The target is the HPt domain-containing protein from a Gammaproteobacteria bacterium.

Target sequence: MNDEWGVFDLARYTENFAALDGAAQCEIWTHLQVALTEALSSFENQGLQSNMQTAHQLASALGSIGLIRAGLYFQWIEREAQIPPYASPPNQVIEGLLLRLPVLQKELLRLP

Starting nanobody, with residues in both chains numbered sequentially: EVQLVESGGGLVQAGGSLRLSCVASGITLSNNVLAWYRQPPGNERDWVATIYRSRTEYADSVKGRFTVSRDNAKNTLYLQMNSLEPEDTATYYCWDLTGQIWGQGTLVTVSS

Predicted complex (target, then binder):
């Protein structure tokens, strides 16, 4: 997968979460997965302006976990109430992130 | 109780095809992030493919040869494997990211 939104900053993740034990790290990724699926539903059922708080929450969560470009995407939406120029709509960005989560978890959490 | 059960593995000649199934019970797969992994003998589990809704992603090593799909009526995840190579020999596992659950695996052996 080469989706630009899934570009991952390991240093950011390490700074924030790598000291936690494996179970706690799994919970962080599970919470992100839940947040992404809930946000996808919200963007599909409501317009962009109705999703400014959702965009704020995703920007924070994605940025802190190391998905920096995805965090900036939602920060733009929060700030501008519009999709960034030449960028995919939010549902496509979120779907791409969800598709990438198994790869990221395998690499970071050394799942058995 | 929640279970994922893989089936369809076996011995196949190089260049052949095989279709793996993963049947779920106790959960509904229709909106879950689902993946196939494989574990070659003596090696770690590697990601193969992910499906979410109508979108799929594949590892570079299987792209164009493998197709992941889902039958919601049968609550079943499939992996169609074409143009099989000896390097595809592995135990194949399905993974439900949403439920955080693995199947027991099904062995595929590709002979030259």

All structures here are computer models, and the effects on binding are estimates drawn from them that no experiment has yet tested.

The first variant carried one swap, Leu97→Phe, in the third binding loop (CDR3). It was predicted to strengthen binding, and it became the current lead. Leu97 had packed against the target's Gln33, Leu101 and Pro102. Phe97 kept all three and also reached the target's Trp29 and Gln105, while the binder's Gln100 gained a hydrogen bond to Gln105. The larger aromatic side chain probably helped by covering more of this mostly nonpolar patch.

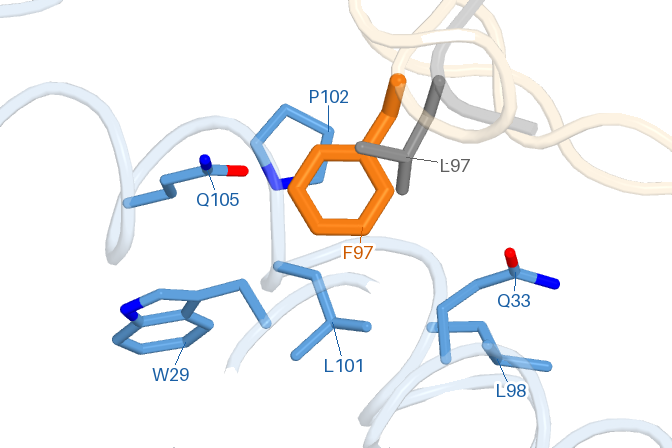
Binder swap Leu97→Phe, with the old side chain in gray, the new one in orange and target residues including Trp29, Gln33, Pro102 and Gln105 in blue. The close-ups each come from a single predicted structure, whose polar contacts are dashed; the text follows the consensus of the predictions, so the two can differ.

Next, three swaps were made together on that lead: Ala35→Val in CDR1, and Tyr52→Arg and Glu57→Val in CDR2. The variant scored below the current lead, which stayed in place. Val35 still touched the target's Pro102, and Val57 still touched Leu99. Arg52 formed salt bridges with the target's Glu44 and Glu95 but gave up Tyr52's contacts with Leu98 and Leu99. Binder residues Thr50, Arg53 and Gln100 each lost a contact too. Trading an aromatic ring for a charged chain may have cost nonpolar contact, but the three swaps cannot be separated.

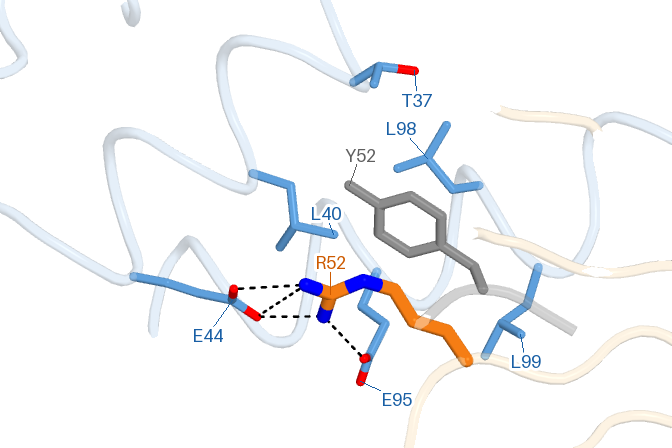
Binder swap Tyr52→Arg beside the target's Leu40, Glu44, Glu95, Leu98 and Leu99.

Another triple variant combined Glu57→Asp in CDR2 with Thr98→Leu and Gly99→Ser in CDR3. Together these were computed to be favorable, and all three were carried forward in a new current lead. Asp57 gave up Glu57's packing against the target's Leu99 and made only slight contact with Arg100. Leu98 still packed against the target's Gln33, and its backbone now hydrogen-bonded to that residue. Position 99 had no lasting contact before or after. Leucine's greater nonpolar bulk may have helped, though no single swap can be given the credit.

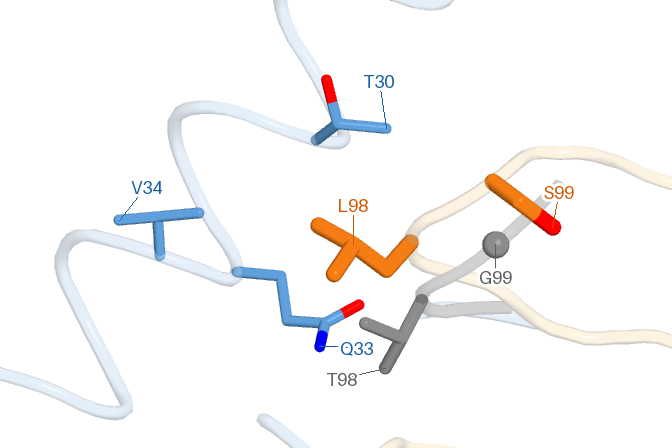
Binder swaps Thr98→Leu and Gly99→Ser near the target's Thr30, Gln33 and Val34.

Position 97 was then revisited with Phe97→Asn. This variant scored level with the current lead, so the lead was kept. Asn97 retained only Gln33 among the target residues that Phe97 had packed against, and added a hydrogen bond to it. Contact with Trp29, Leu101, Pro102 and Gln105 was gone, as was the packing of the binder's Gln100 against Thr30. The contacts alone do not show why so much lost packing carried no predicted cost.

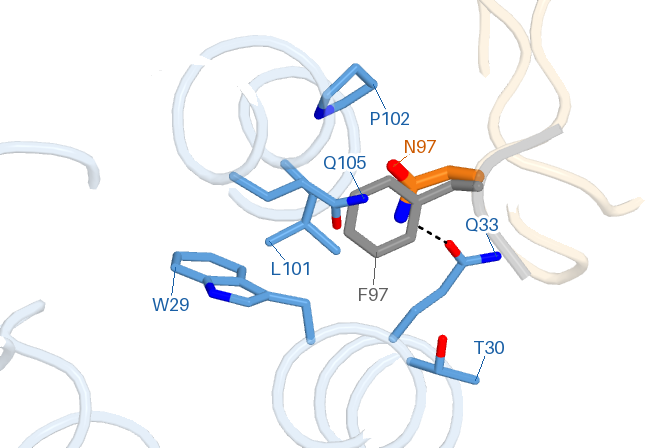
Binder swap Phe97→Asn among the target's Trp29, Gln33, Leu101, Pro102 and Gln105.

In CDR2, the swap Arg53→Tyr was predicted to weaken binding severely, and it was dropped. In the current lead, Arg53 lay along the target's Leu40 and formed salt bridges with Glu44 and Glu95. The model could not place the Tyr53 variant reliably, so its new contacts cannot be read. A likely factor is that tyrosine lacks the positive charge that answered two acidic residues.

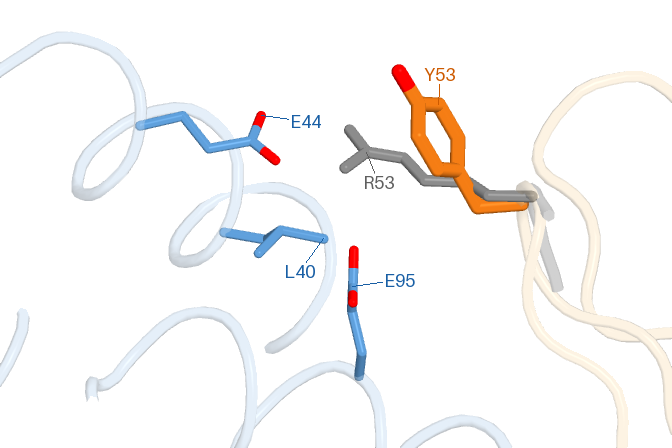
Binder swap Arg53→Tyr, laid onto the earlier design's pose, with the target's Leu40, Glu44 and Glu95.

The same arginine was next exchanged in the variant Arg53→Gln. It was computed to be unfavorable, by a plain margin, and the current lead stood. Gln53 made no lasting contact with the target, so the packing on Leu40 and the salt bridges to Glu44 and Glu95 all disappeared. Glutamine is polar but uncharged, which probably explains at least part of the loss.

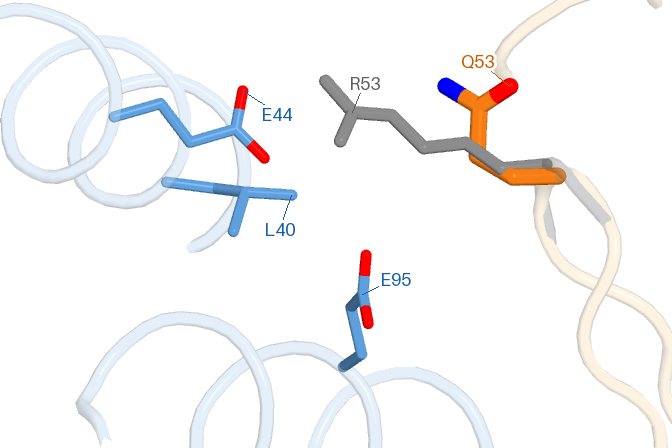
Binder swap Arg53→Gln facing the target's Leu40, Glu44 and Glu95.

Three CDR3 swaps followed in one variant: Trp95→Phe, Phe97→Tyr and Leu98→Phe. Together they were predicted to diminish binding greatly, and none was kept. Before the change, Trp95 packed against the target's Pro102, Phe97 covered the patch from Trp29 to Gln105, and Leu98 held Gln33 through packing and a backbone hydrogen bond. No dependable placement came out for the variant, so the contacts cannot say which swap did the harm.

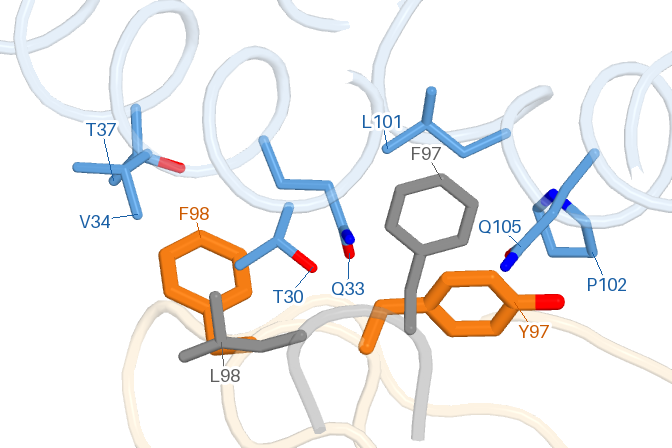
Binder swaps Phe97→Tyr and Leu98→Phe near the target's Gln33, Val34, Leu101 and Pro102.

Tyr52→Phe, a CDR2 swap that removes a single hydroxyl group, scored above the current lead and replaced it. Both side chains packed against the target's Thr37, Leu40, Glu95 and Leu98, and the binder's Asp57 gained contact with Met1. Since Tyr52 had shown no hydrogen bond to the target, the less polar phenylalanine may simply have suited this largely nonpolar spot better.

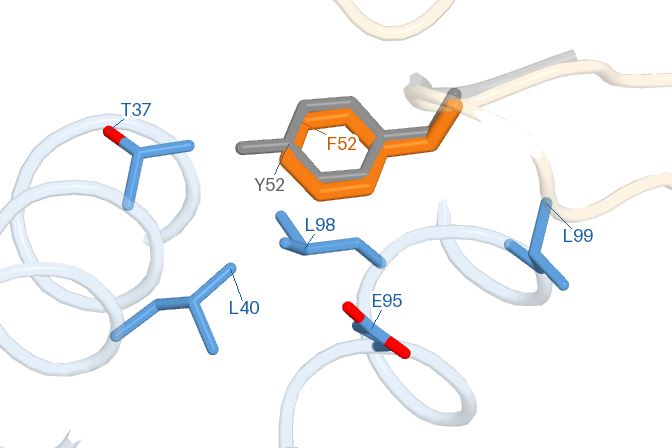
Binder swap Tyr52→Phe against the target's Thr37, Leu40, Glu95, Leu98 and Leu99.

With Phe52 now in the lead, the same position was changed again, Phe52→Met. The variant scored far below the current lead and was set aside. Phe52's contacts with the target's Thr37, Leu40, Glu95 and Leu98 could not be compared with new ones, because the methionine variant had no trustworthy placement. Methionine is also nonpolar but has no aromatic ring, which suggests that the ring itself matters here.

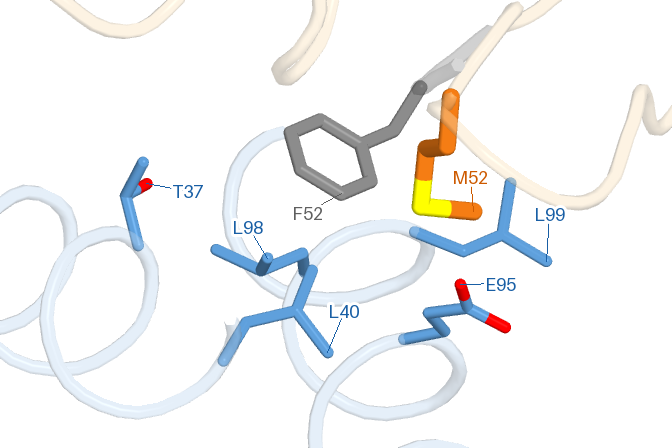
Binder swap Phe52→Met near the target's Thr37, Leu40, Glu95 and Leu98.

In CDR1, the variant Ala35→Ile was computed to be strongly unfavorable, so Ala35 remained. Both residues packed against the target's Pro102, yet the surroundings shifted. The binder's Tyr37 exchanged its hydrogen bond to the backbone of Pro102 for one to Glu107, Val33 lost its packing on Gln33, and Thr50 lost its contact with Pro102. Isoleucine's extra bulk probably disturbed these neighbors.

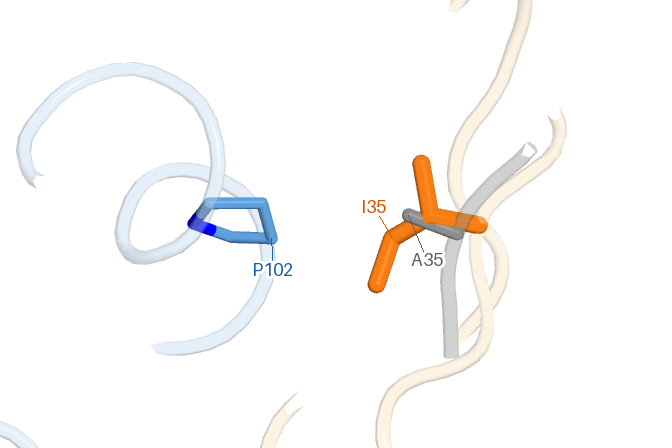
Binder swap Ala35→Ile at the target's Pro102.

The next variant joined Thr50→Ile in CDR2 with Trp95→Phe and Leu98→Glu in CDR3. It was predicted to weaken binding by a large amount, and the current lead was unchanged. In that lead, Thr50 packed against the target's Leu99 and Pro102, Trp95 against Pro102, Gln105 and Lys106, and Leu98 against Gln33. The variant could not be placed with confidence. Glutamate brings a charge where leucine was nonpolar, but the blame cannot be divided among the three swaps.

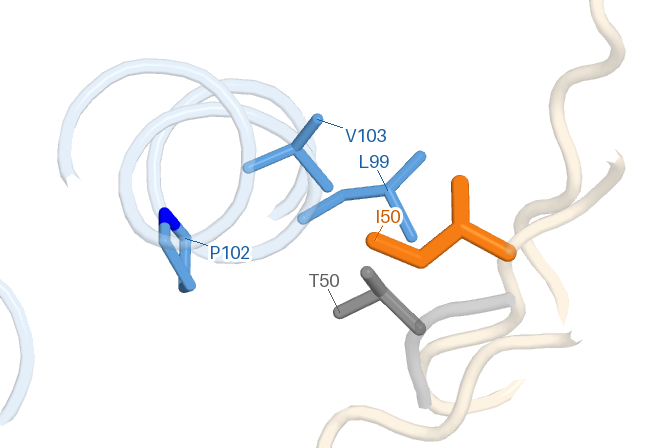
Binder swap Thr50→Ile near the target's Leu99, Pro102 and Val103.

A second CDR2 arginine was tested with Arg55→Tyr. This variant scored far below the current lead and was not kept. Arg55 had packed against the target's Glu95 and Leu99 and formed a salt bridge with Glu95. Tyr55 preserved the packing and made a hydrogen bond to Glu95, but the salt bridge was lost, and the binder's Asp57 no longer touched Met1. The missing positive charge is the likeliest reason.

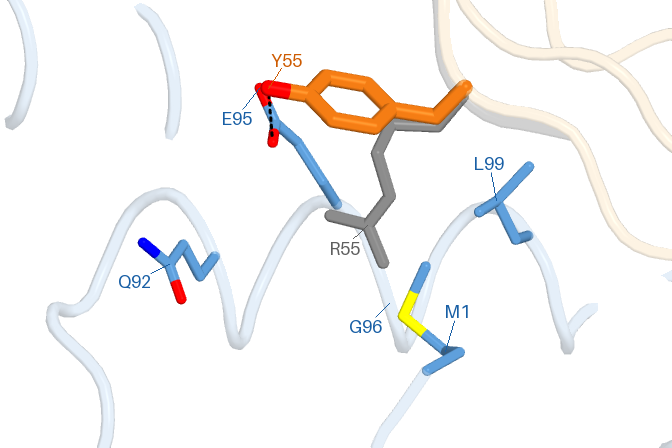
Binder swap Arg55→Tyr beside the target's Met1, Gln92, Glu95 and Leu99.

Position 53 came up once more, as Arg53→Asn. It was predicted to diminish binding, plainly though not drastically, and Arg53 was retained. Asn53 had no lasting contact with the target, so Leu40, Glu44 and Glu95 all lost their partner. The backbone hydrogen bond from the binder's Leu98 to Gln33 also vanished. As with glutamine, a shorter, uncharged side chain probably could not replace arginine.

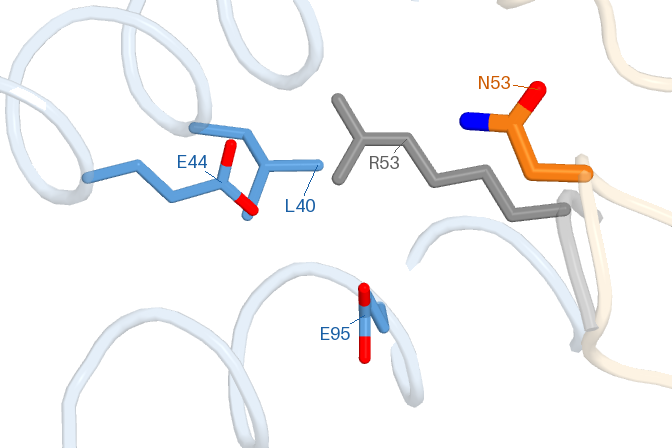
Binder swap Arg53→Asn facing the target's Leu40, Glu44 and Glu95.

In CDR3, Phe97→Ser was computed to be unfavorable by a wide margin, and the current lead held. Ser97 packed against and hydrogen-bonded to the target's Gln33, but it lost Trp29, Leu101, Pro102 and Gln105. The binder's Val33, Phe52 and Asp57 each dropped a contact as well. Serine's small size may have contributed. Still, Asn97 kept the same direct contacts and had scored level in an earlier lead, so they do not fully explain the result.

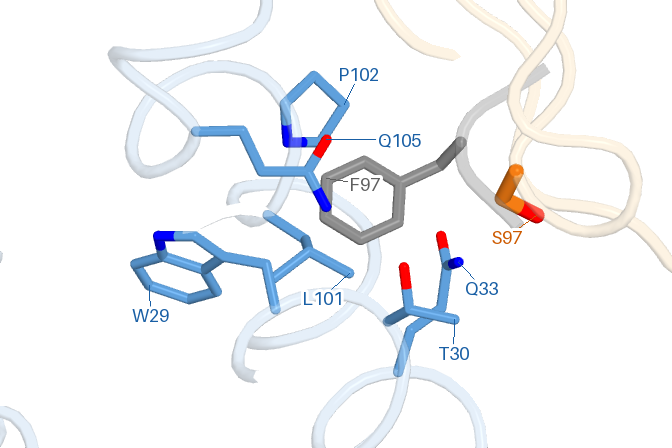
Binder swap Phe97→Ser among the target's Trp29, Gln33, Leu101, Pro102 and Gln105.

The neighboring swap, Leu98→Met, scored below the current lead, and Leu98 stayed. Met98 kept both the packing and the backbone hydrogen bond to the target's Gln33, and even added contact with Val34. The one listed loss was the binder's Gln100 packing against Thr30. These contacts give no clear reason for the lower score.

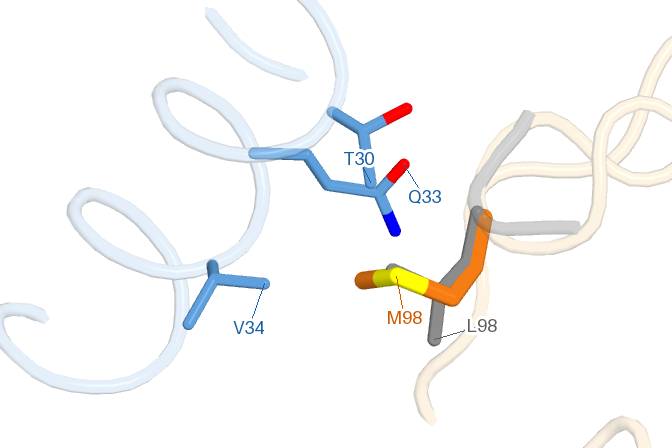
Binder swap Leu98→Met near the target's Thr30, Gln33 and Val34.

At the edge of CDR2, Asp57→Trp was predicted to weaken binding heavily, and it was not adopted. Asp57 had touched the target's Met1. The tryptophan variant gave no reliable placement, so its contacts are unknown. The great increase in size may have been too much for this position.

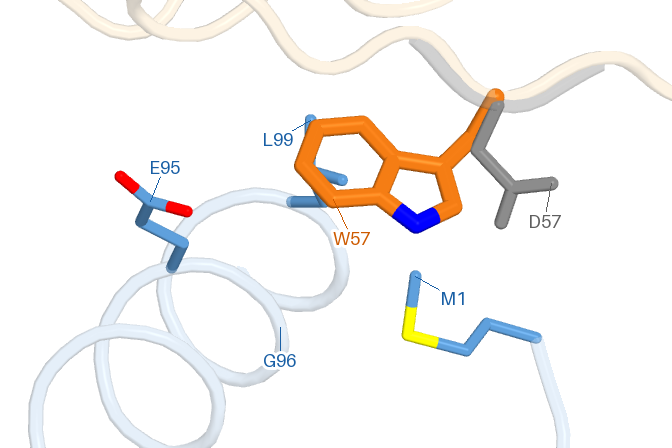
Binder swap Asp57→Trp, laid onto the earlier design's pose, near the target's Met1, Glu95 and Leu99.

The last variant combined Ala35→Val in CDR1 with Ile51→Lys and Arg55→Trp in CDR2. It scored far below the current lead, which therefore stood. Val35 still packed against the target's Pro102, and Lys51, like Ile51, only grazed Leu99. Trp55 kept its packing on Glu95 and Leu99 but lost the salt bridge to Glu95. The binder's Arg53 also lost its salt bridge to Glu95, Phe52 its contact there, and Asp57 its contact with Met1. Loss of Arg55's charge probably contributed, though the other swaps may have too.

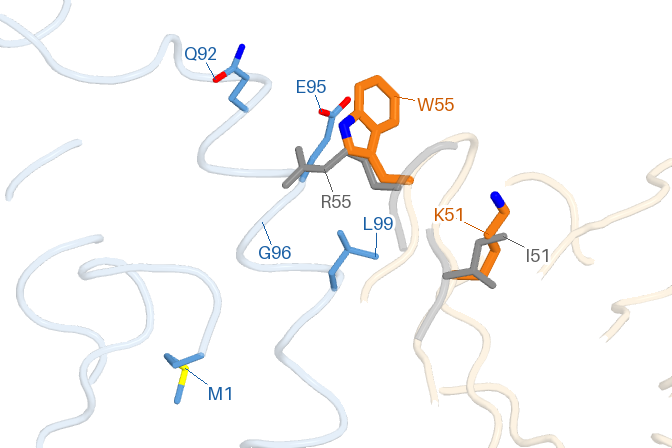
Binder swaps Arg55→Trp and Ile51→Lys near the target's Met1, Gln92, Glu95 and Leu99.

The overall best was thus the variant that introduced Phe52. It differs from the start by Tyr52→Phe, Glu57→Asp, Leu97→Phe, Thr98→Leu and Gly99→Ser, and it scored far above it.

Final design: EVQLVESGGGLVQAGGSLRLSCVASGITLSNNVLAWYRQPPGNERDWVATIFRSRTDYADSVKGRFTVSRDNAKNTLYLQMNSLEPEDTATYYCWDFLSQIWGQGTLVTVSS

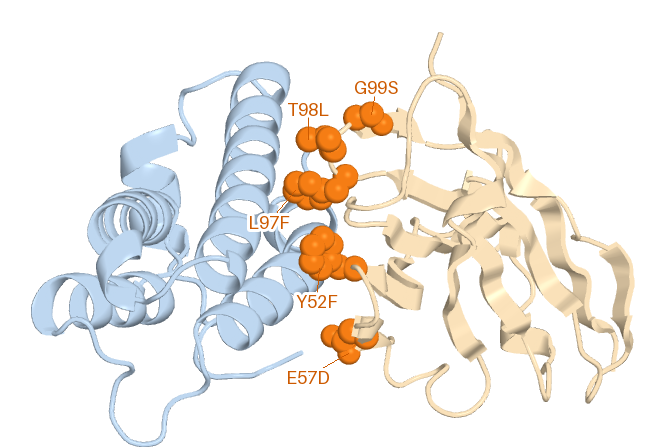
The whole final complex, with the target in pale blue, the binder in pale orange and the side chains that differ from the start as orange spheres.

Taken together, the predictions favor a binder that matches two features of this target: a nonpolar surface around Leu40, Leu98, Leu99, Leu101 and Pro102, and the acidic pair Glu44 and Glu95. Positions 53 and 55 of the binder carried the charge. Arginine was favored at both, and every replacement tried scored lower, even a tyrosine at 55 that could still hydrogen-bond to Glu95.

Position 52 called for an aromatic, nonpolar side chain: phenylalanine scored above tyrosine, and methionine fell far behind. At 97, phenylalanine was favored over leucine and serine, although asparagine's level score leaves the need for an aromatic ring in doubt. Leucine was the better choice over methionine at 98, while its advantage over threonine was seen only alongside other swaps.

Position 35 appeared to need a small residue. Isoleucine was strongly disfavored there, and valine appeared only in combinations that scored lower. Aspartate suited 57 far better than tryptophan, but its gain over glutamate was never isolated. Thr50 and Trp95 touched the target in the best design, and their replacements were tested only within groups that failed, so keeping them is the cautious choice. Above all, the predictions advise against removing the arginines' positive charge or adding bulk at position 35.